# Mutating a minibinder against a bacterial glutaredoxin

The patch of Burkholderiaceae glutaredoxin covered by this binder was built mostly from loops and helices. It offered a tryptophan, a cysteine and a histidine in a row, along with a leucine, a tyrosine and several charged side chains.

Target sequence: MTKTAPLTLYGRAWCHLCDDMRAALEPLLAEFGAQLVVIDVDSDPLLEARYNELVPVLVCDGVQLCHYHLDEARVRGALAARVAGAEPAR

Starting minibinder, 94 residues long: SPIKFSMAMIKQGPKEADEVIEEEGIESEERKEALKKKLMIVLQDFHVEVGPGVEIEKEEMEKRLNEFVEKKLGDDKEAIEIVKKAIERVFALQ

Predicted structure:
Amino acid sequence: MTKTAPLTLYGRAWCHLCDDMRAALEPLLAEFGAQLVVIDVDSDPLLEARYNELVPVLVCDGVQLCHYHLDEARVRGALAARVAGAEPAR
Amino acid sequence: SPIKFSMAMIKQGPKEADEVIEEEGIESEERKEALKKKLMIVLQDFHVEVGPGVEIEKEEMEKRLNEFVEKKLGDDKEAIEIVKKAIERVFALQ
Repeated sequence: MTKTAPLTLYGRAWCHLCDDMRAALEPLLAEFGAQLVVIDVDSDPLLEARYNELVPVLVCDGVQLCHYHLDEARVRGALAARVAGAEPAR
Repeated sequence: SPIKFSMAMIKQGPKEADEVIEEEGIESEERKEALKKKLMIVLQDFHVEVGPGVEIEKEEMEKRLNEFVEKKLGDDKEAIEIVKKAIERVFALQ
């Protein structure tokens, strides 16, 4: 696959903030042709230990962009940077 | 002594709300789910408001949360009553 890695949303069930972040992400994902993977932090004790009090947490290429609420500027900036940096790989 | 308003307390909320809902005799499954959803929205928004590492005396934390409930739920007096009772039960476990 030559596509960029998906963004990761660390969330959980019964989480309106998670639902809100996913909804706010949809137009950005469509705009940049990006993919999202949602991971339930309660399914993995290591993820729970790290993210339990912070969910939802959005990560792009190993970098936390925001948590609780979508930071559109940071997400847009990260997605735009991937497009610029996706010039021919060697 | 001071406590954090933790995700563990939030996760206990729906269970305590079920007890209160049963005591109040609410039978509609749609209303039960709506009440629990309102509870979870309030608790998660309060969690953000307070901040995850902040410690506050237990009685003061409960007081602030009850005031927050009134602000968030506005004119739904039944929901306010039920949510406050569920919160009381959650804090009693602390």

All structures and binding effects described here were predicted by computer, and none was measured in a laboratory.

In the starting model, the binder's first helix met Asp42, Glu48, Asn52 and Glu53 of the target, while its second helix lay against the target's Trp14, His16, Glu53 and Tyr68. A script chose the mutations, and each trial applied them to the best design so far.

## Trial 1: Gln44 to Ala

With Gln44 changed to Ala, the binder was predicted to bind the target far less avidly. From the second helix, Gln44 had rested against the target's His16, hydrogen bonding to its side chain and to the backbone of Trp14 and His16. Alanine's methyl group cannot make those bonds, which may explain why the variant could not be placed reliably on the target.

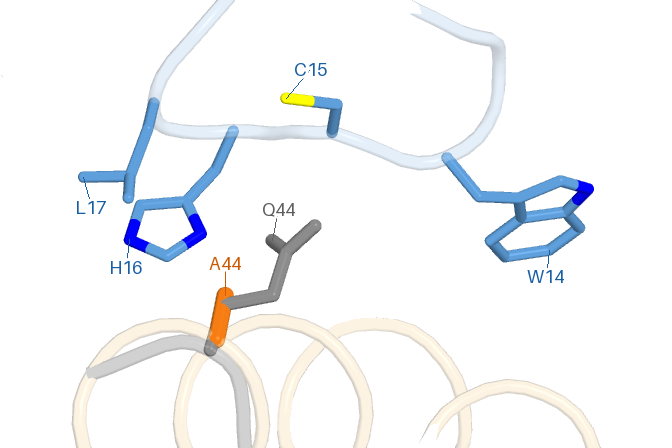
Gln44 to Ala laid onto the earlier design's pose, with the old side chain in gray, the new one in orange, and the target's Trp14, Cys15, His16 and Leu17 in blue. Here and below, any dashes link polar atoms that lie close in one sampled model; the discussion ignores those that don't recur across predictions.

## Trial 2: Asp45 to Arg

A charge reversal in the binder's second helix, Asp45 to Arg, greatly weakened predicted binding. The aspartate had formed a hydrogen bond with the target's His16, whereas the variant had no clear binding position. A short carboxylate can accept a hydrogen bond from histidine, and a long, positive arginine was probably a poor substitute.

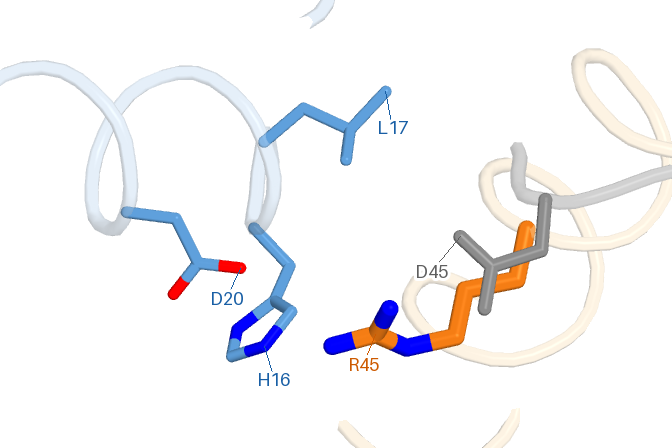
Asp45 to Arg beside the target's His16, Leu17 and Asp20.

## Trial 3: Gln44 to Arg

Versus the best design so far, Gln44 to Arg was predicted to bind far worse. No dependable model of the complex emerged. Arginine can donate hydrogen bonds, but it is longer than glutamine and charged, so it likely could not reproduce the amide's fit against the target's His16 and the nearby backbone.

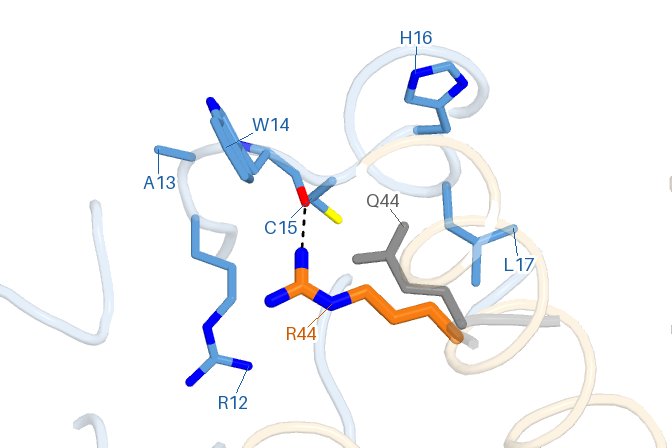
Gln44 to Arg with the target's stretch from Arg12 to Leu17.

## Trial 4: Asp45 to Leu

With Asp45 changed to Leu, the binder was expected to hold the target much less tightly. Leucine branches like aspartate, but its side chain cannot hydrogen bond to the target's His16. The variant's placement was uncertain, though the result suggested that a similar shape was not enough here.

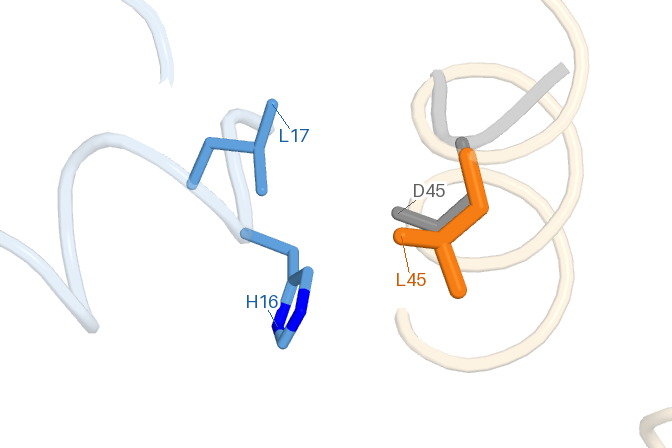
Asp45 to Leu next to His16 and Leu17 of the target.

## Trial 5: Phe5 to Ile and Val48 to Ser

A pair of mutations in the binder, Phe5 to Ile and Val48 to Ser, sharply weakened computed binding. Phe5, in a loop, had only grazed the target's Glu53, while Val48, in the second helix, had leaned on the target's Tyr68. The new contacts could not be read with confidence. Losing a nonpolar partner for the tyrosine was a plausible cause, but the trial did not separate the mutations.

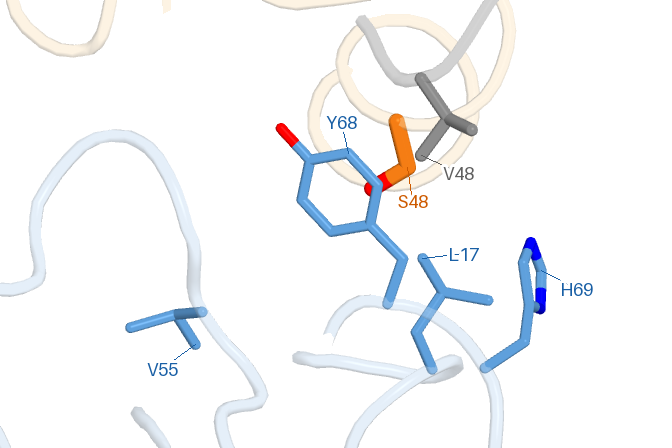
Val48 to Ser among the target's Leu17, Val55, Tyr68 and His69.

## Trial 6: Met40 to Leu and Asp45 to Ser

Compared with the best design so far, Met40 to Leu together with Asp45 to Ser bound far worse in the prediction. Met40, in the second helix, had lain against the target's Trp14, and Asp45 had bonded to its His16. Leucine is less flexible than methionine, and serine lacks aspartate's charge and reach. Either change could have mattered, and there was no trustworthy structure to consult.

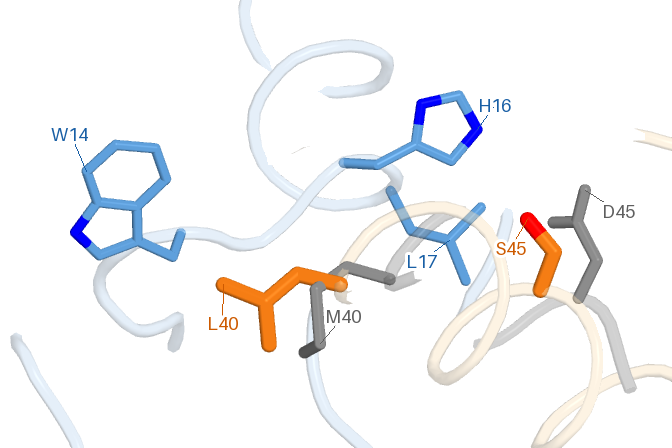
Met40 to Leu and Asp45 to Ser with the target's Trp14, His16 and Leu17.

## Trial 7: His47 to Val

With His47 changed to Val, the binder was predicted to bind far less avidly. This second-helix histidine had both pressed against the target's Glu53 and hydrogen bonded to it. The variant found no convincing position, perhaps because a short, nonpolar valine has nothing to offer a carboxylate.

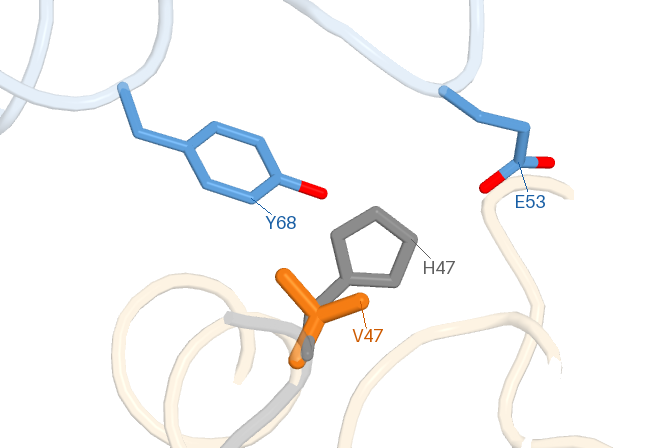
His47 to Val near the target's Glu53 and Tyr68.

## Trial 8: Met40 to Thr

A shortening of a binder side chain, Met40 to Thr, greatly weakened modelled binding. Methionine can mould itself to a broad ring, and here it had contacted the target's Trp14. Threonine is shorter, more polar and less at home in a helix. It probably gave up that contact, although the complex was too uncertain to show this.

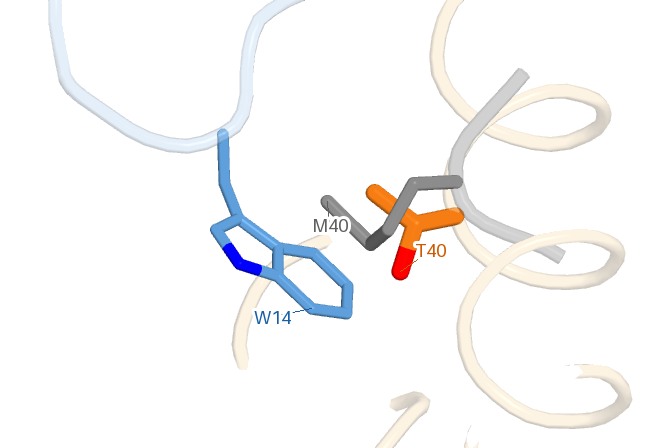
Met40 to Thr beside the target's Trp14.

## Trial 9: Met7 to Asn

Versus the best design so far, Met7 to Asn was predicted to bind worse. In the first helix, Met7 had sat against the target's Asn52 and used its backbone to hydrogen bond to the target's Glu53. Asparagine kept both interactions and added a hydrogen bond to Asn52, so the contacts alone did not explain the decline. The new bond may not have repaid the cost of taking a polar group out of water.

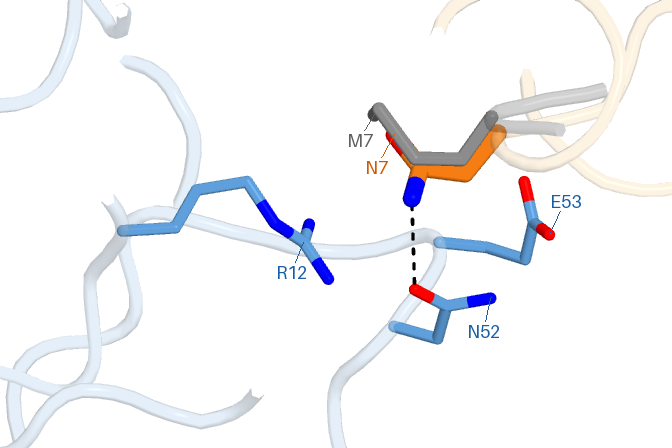
Met7 to Asn with the target's Arg12, Asn52 and Glu53.

## Trial 10: Val48 to Gln

With Val48 changed to Gln, the binder was expected to bind much more weakly. The mutation put a polar amide where a compact hydrocarbon had met the target's Tyr68, and it left the binding arrangement unresolved. This spot seemed to prefer a nonpolar side chain.

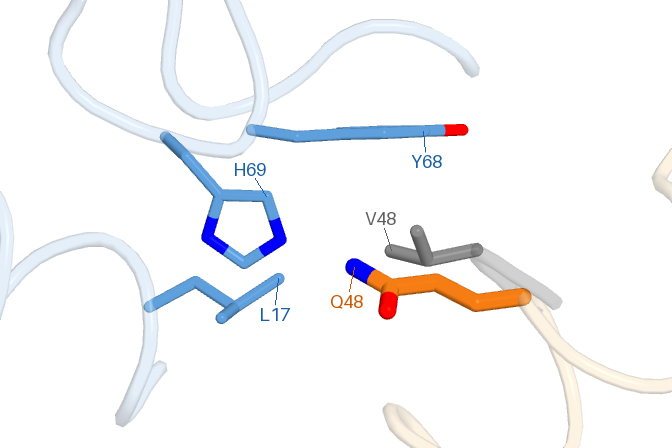
Val48 to Gln near Leu17, Tyr68 and His69 of the target.

## Trial 11: Val48 to Tyr

An aromatic substitution in the binder, Val48 to Tyr, severely weakened predicted binding. Aromatic rings can stack, but no reliable model showed the new ring taking over valine's contact with the target's Tyr68. It may have been too bulky for the space. The starting sequence remained the best design so far.

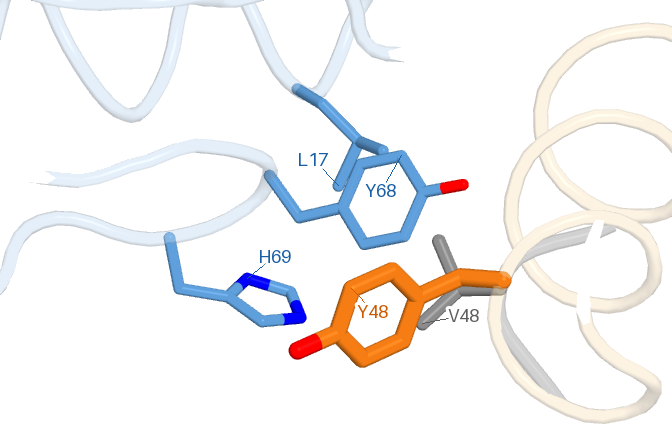
Val48 to Tyr laid onto the earlier design's pose, with the target's Leu17, Tyr68 and His69.

## Trial 12: Glu33 to Met

Against the best design so far, Glu33 to Met was predicted to bind better. The glutamate, in the second helix, had hardly reached the target's Trp14, whereas methionine settled against it. A flexible, nonpolar side chain likely suited the ring better than a carboxylate did.

Elsewhere, the binder's Lys36 also came to lie on Trp14, and its Met7 met the target's Arg12. The binder's Gln44 gained contact with the target's Cys15 but lost its hydrogen bond to the Trp14 backbone. Met33 was carried forward.

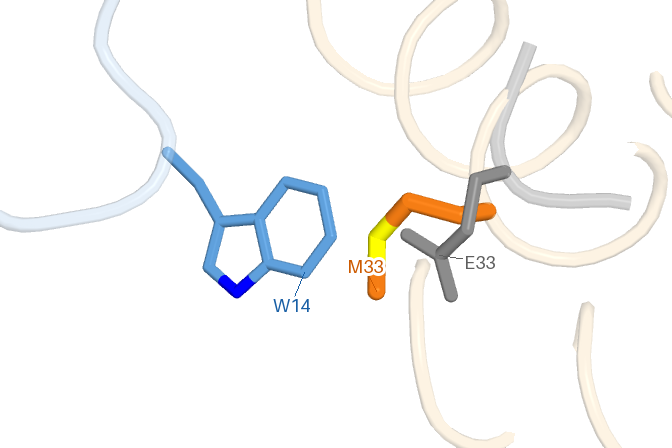
Glu33 to Met next to the target's Trp14.

## Trial 13: Met40 to Tyr and Gln44 to Leu

With Met40 changed to Tyr and Gln44 to Leu, the binder was predicted to bind far less avidly. Met40 had contacted the target's Trp14, while Gln44 had nestled against the target's Cys15, His16 and Leu17, hydrogen bonding to the side chain and backbone of His16. The variant could not be positioned with any certainty. Leucine's lack of an amide, tyrosine's bulk, or both could have been responsible.

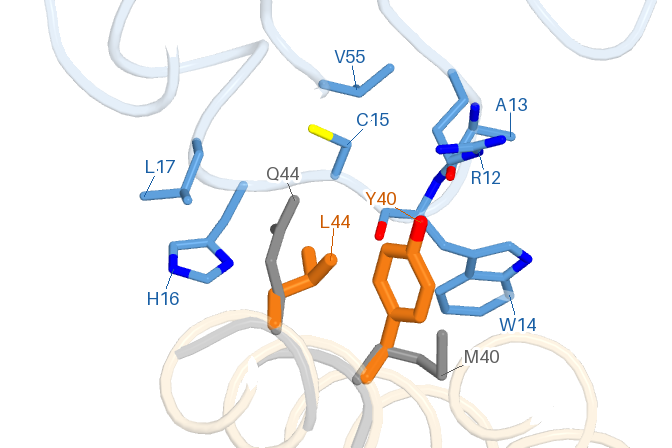
Met40 to Tyr and Gln44 to Leu laid onto the earlier design's pose, with the target's Arg12 through Leu17 and Val55.

## Trial 14: Val48 to Leu

A conservative mutation in the binder, Val48 to Leu, left predicted binding about as it was. Leucine kept valine's contact with the target's Tyr68 and also reached its Leu17, while the binder's Lys37 came against the target's Trp14. The position apparently tolerated a slightly larger aliphatic side chain, but the added contacts brought no clear benefit, and Val48 stayed.

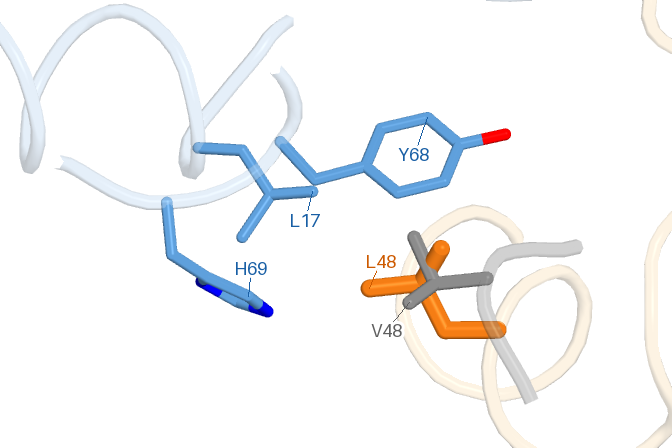
Val48 to Leu with the target's Leu17, Tyr68 and His69.

## Trial 15: Ser6 to Tyr and Lys36 to Tyr

Versus the best design so far, Ser6 to Tyr combined with Lys36 to Tyr was computed to bind far worse. Ser6, in a loop, had just brushed the target's Glu53, and Lys36, in the second helix, had lain along the target's Trp14. Either new ring might have crowded the interface, but without a credible structure the cause stayed open.

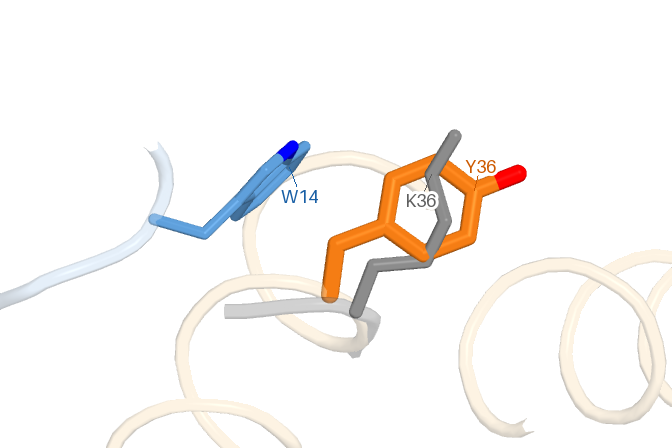
Lys36 to Tyr laid onto the earlier design's pose, beside the target's Trp14.

## Trial 16: Met7 to Glu

With Met7 changed to Glu, the binder was expected to bind less avidly. Methionine had rested against the target's Arg12 and Asn52. Glutamate formed a salt bridge with Arg12, touched the target's Asn52 and Glu53, and kept the backbone hydrogen bond to Glu53. Those contacts did not account for the loss. As with asparagine, a new polar interaction seemed to be worth less than methionine's nonpolar surface.

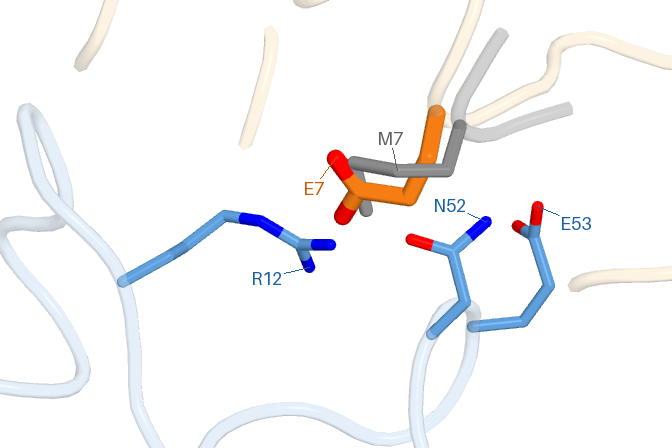
Met7 to Glu among the target's Arg12, Asn52 and Glu53.

## Trial 17: Pro52 to Leu

A loop mutation in the binder, Pro52 to Leu, strengthened predicted binding. Proline had made only glancing contact with the target's Glu53 and Tyr68, while leucine sat against Glu53. Its longer side chain may have covered the hydrocarbon part of that glutamate, and removing proline may also have let the loop adjust. Leu52 joined Met33 in the best design so far.

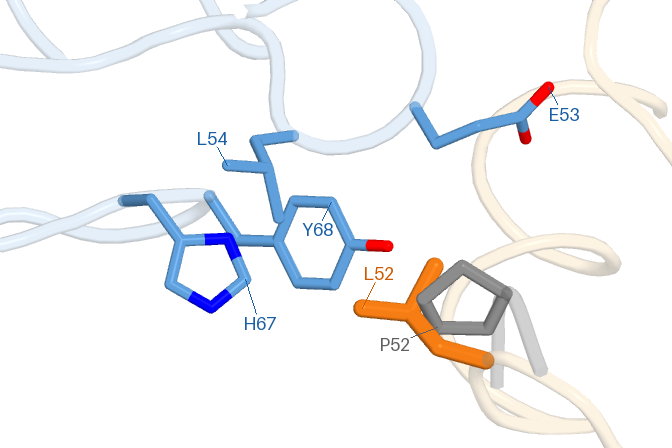
Pro52 to Leu with the target's Glu53, Leu54, His67 and Tyr68.

## Trial 18: Val48 to Phe

Compared with the best design so far, Val48 to Phe was predicted to bind far worse. Valine had still been touching the target's Tyr68, but the variant had no well-defined place on the target. Since phenylalanine lacks tyrosine's hydroxyl and also fared badly, the large, rigid ring was the likelier problem in both cases.

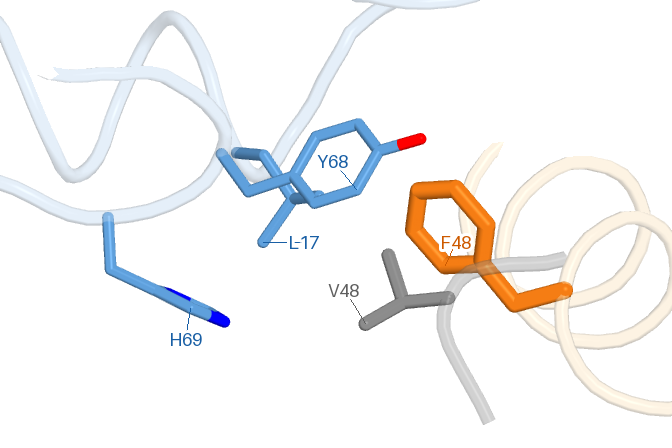
Val48 to Phe beside the target's Leu17, Tyr68 and His69.

## Trial 19: Ser6 to Lys and Pro14 to Lys

With Ser6 and Pro14 both changed to Lys, the binder was predicted to bind far more avidly. Lys6 only skimmed the target's Glu53, as serine had. In the binder's first helix, Pro14 had scarcely met the target's Trp14, but Lys14 lay against it. The binder's His47 also gained a hydrogen bond to the target's Tyr68, while its Gln44 lost contact with the target's Cys15 and the hydrogen bond to the His16 backbone.

Lysine's long chain and positive tip both suit an aromatic ring, and replacing proline may have steadied the helix. Lys6 might also have helped through its charge near Glu53. Neither mutation was tested alone, so neither could claim the gain, and both were kept.

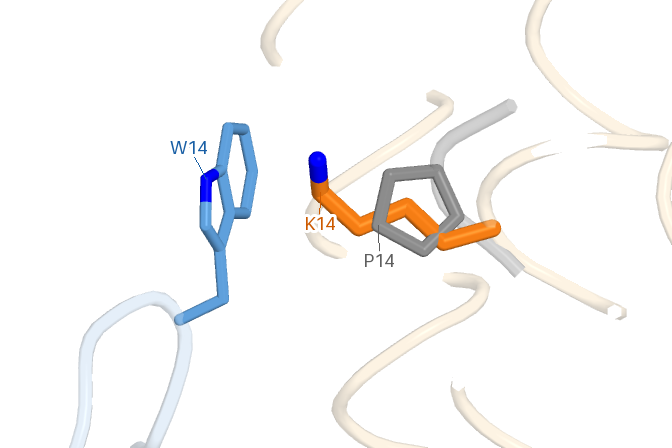
The binder's Pro14 to Lys mutation beside the target's Trp14.

## The best design overall

Final sequence: SPIKFKMAMIKQGKKEADEVIEEEGIESEERKMALKKKLMIVLQDFHVEVGLGVEIEKEEMEKRLNEFVEKKLGDDKEAIEIVKKAIERVFALQ

The best design carried Ser6 to Lys, Pro14 to Lys, Glu33 to Met and Pro52 to Leu. It was predicted to bind far better than the starting design, and its interface was modelled with confidence.

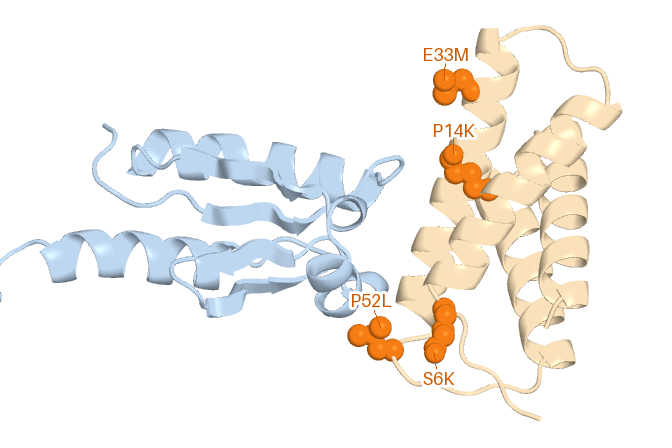
The whole final complex, with the target in pale blue, the binder in pale orange, and the side chains that differ from the start as orange spheres.

## What this target wants from a binder

The predictions favored long, flexible side chains around the target's Trp14. In the final model, the binder's Lys14, Met33, Lys36, Lys37 and Met40 all lay against it. Methionine did better than glutamate at position 33 and far better than threonine at position 40.

At the target's His16, they favored the hydrogen bonds of the binder's Gln44 amide and Asp45 carboxylate. At the target's Glu53, they favored a hydrogen-bonding histidine at binder position 47 and a leucine at position 52. The binder's Ile41 touched His16 as well, and its Lys11 formed salt bridges with the target's Asp42 and Glu48, but neither position was varied.

Binder position 48, facing the target's Tyr68, did best with an aliphatic valine or leucine, and position 7 did best with methionine. The predictions argued against polar or aromatic side chains at 48, against replacing Gln44 or Asp45, and against trading Met7 for a polar residue, even one that added a hydrogen bond or a salt bridge.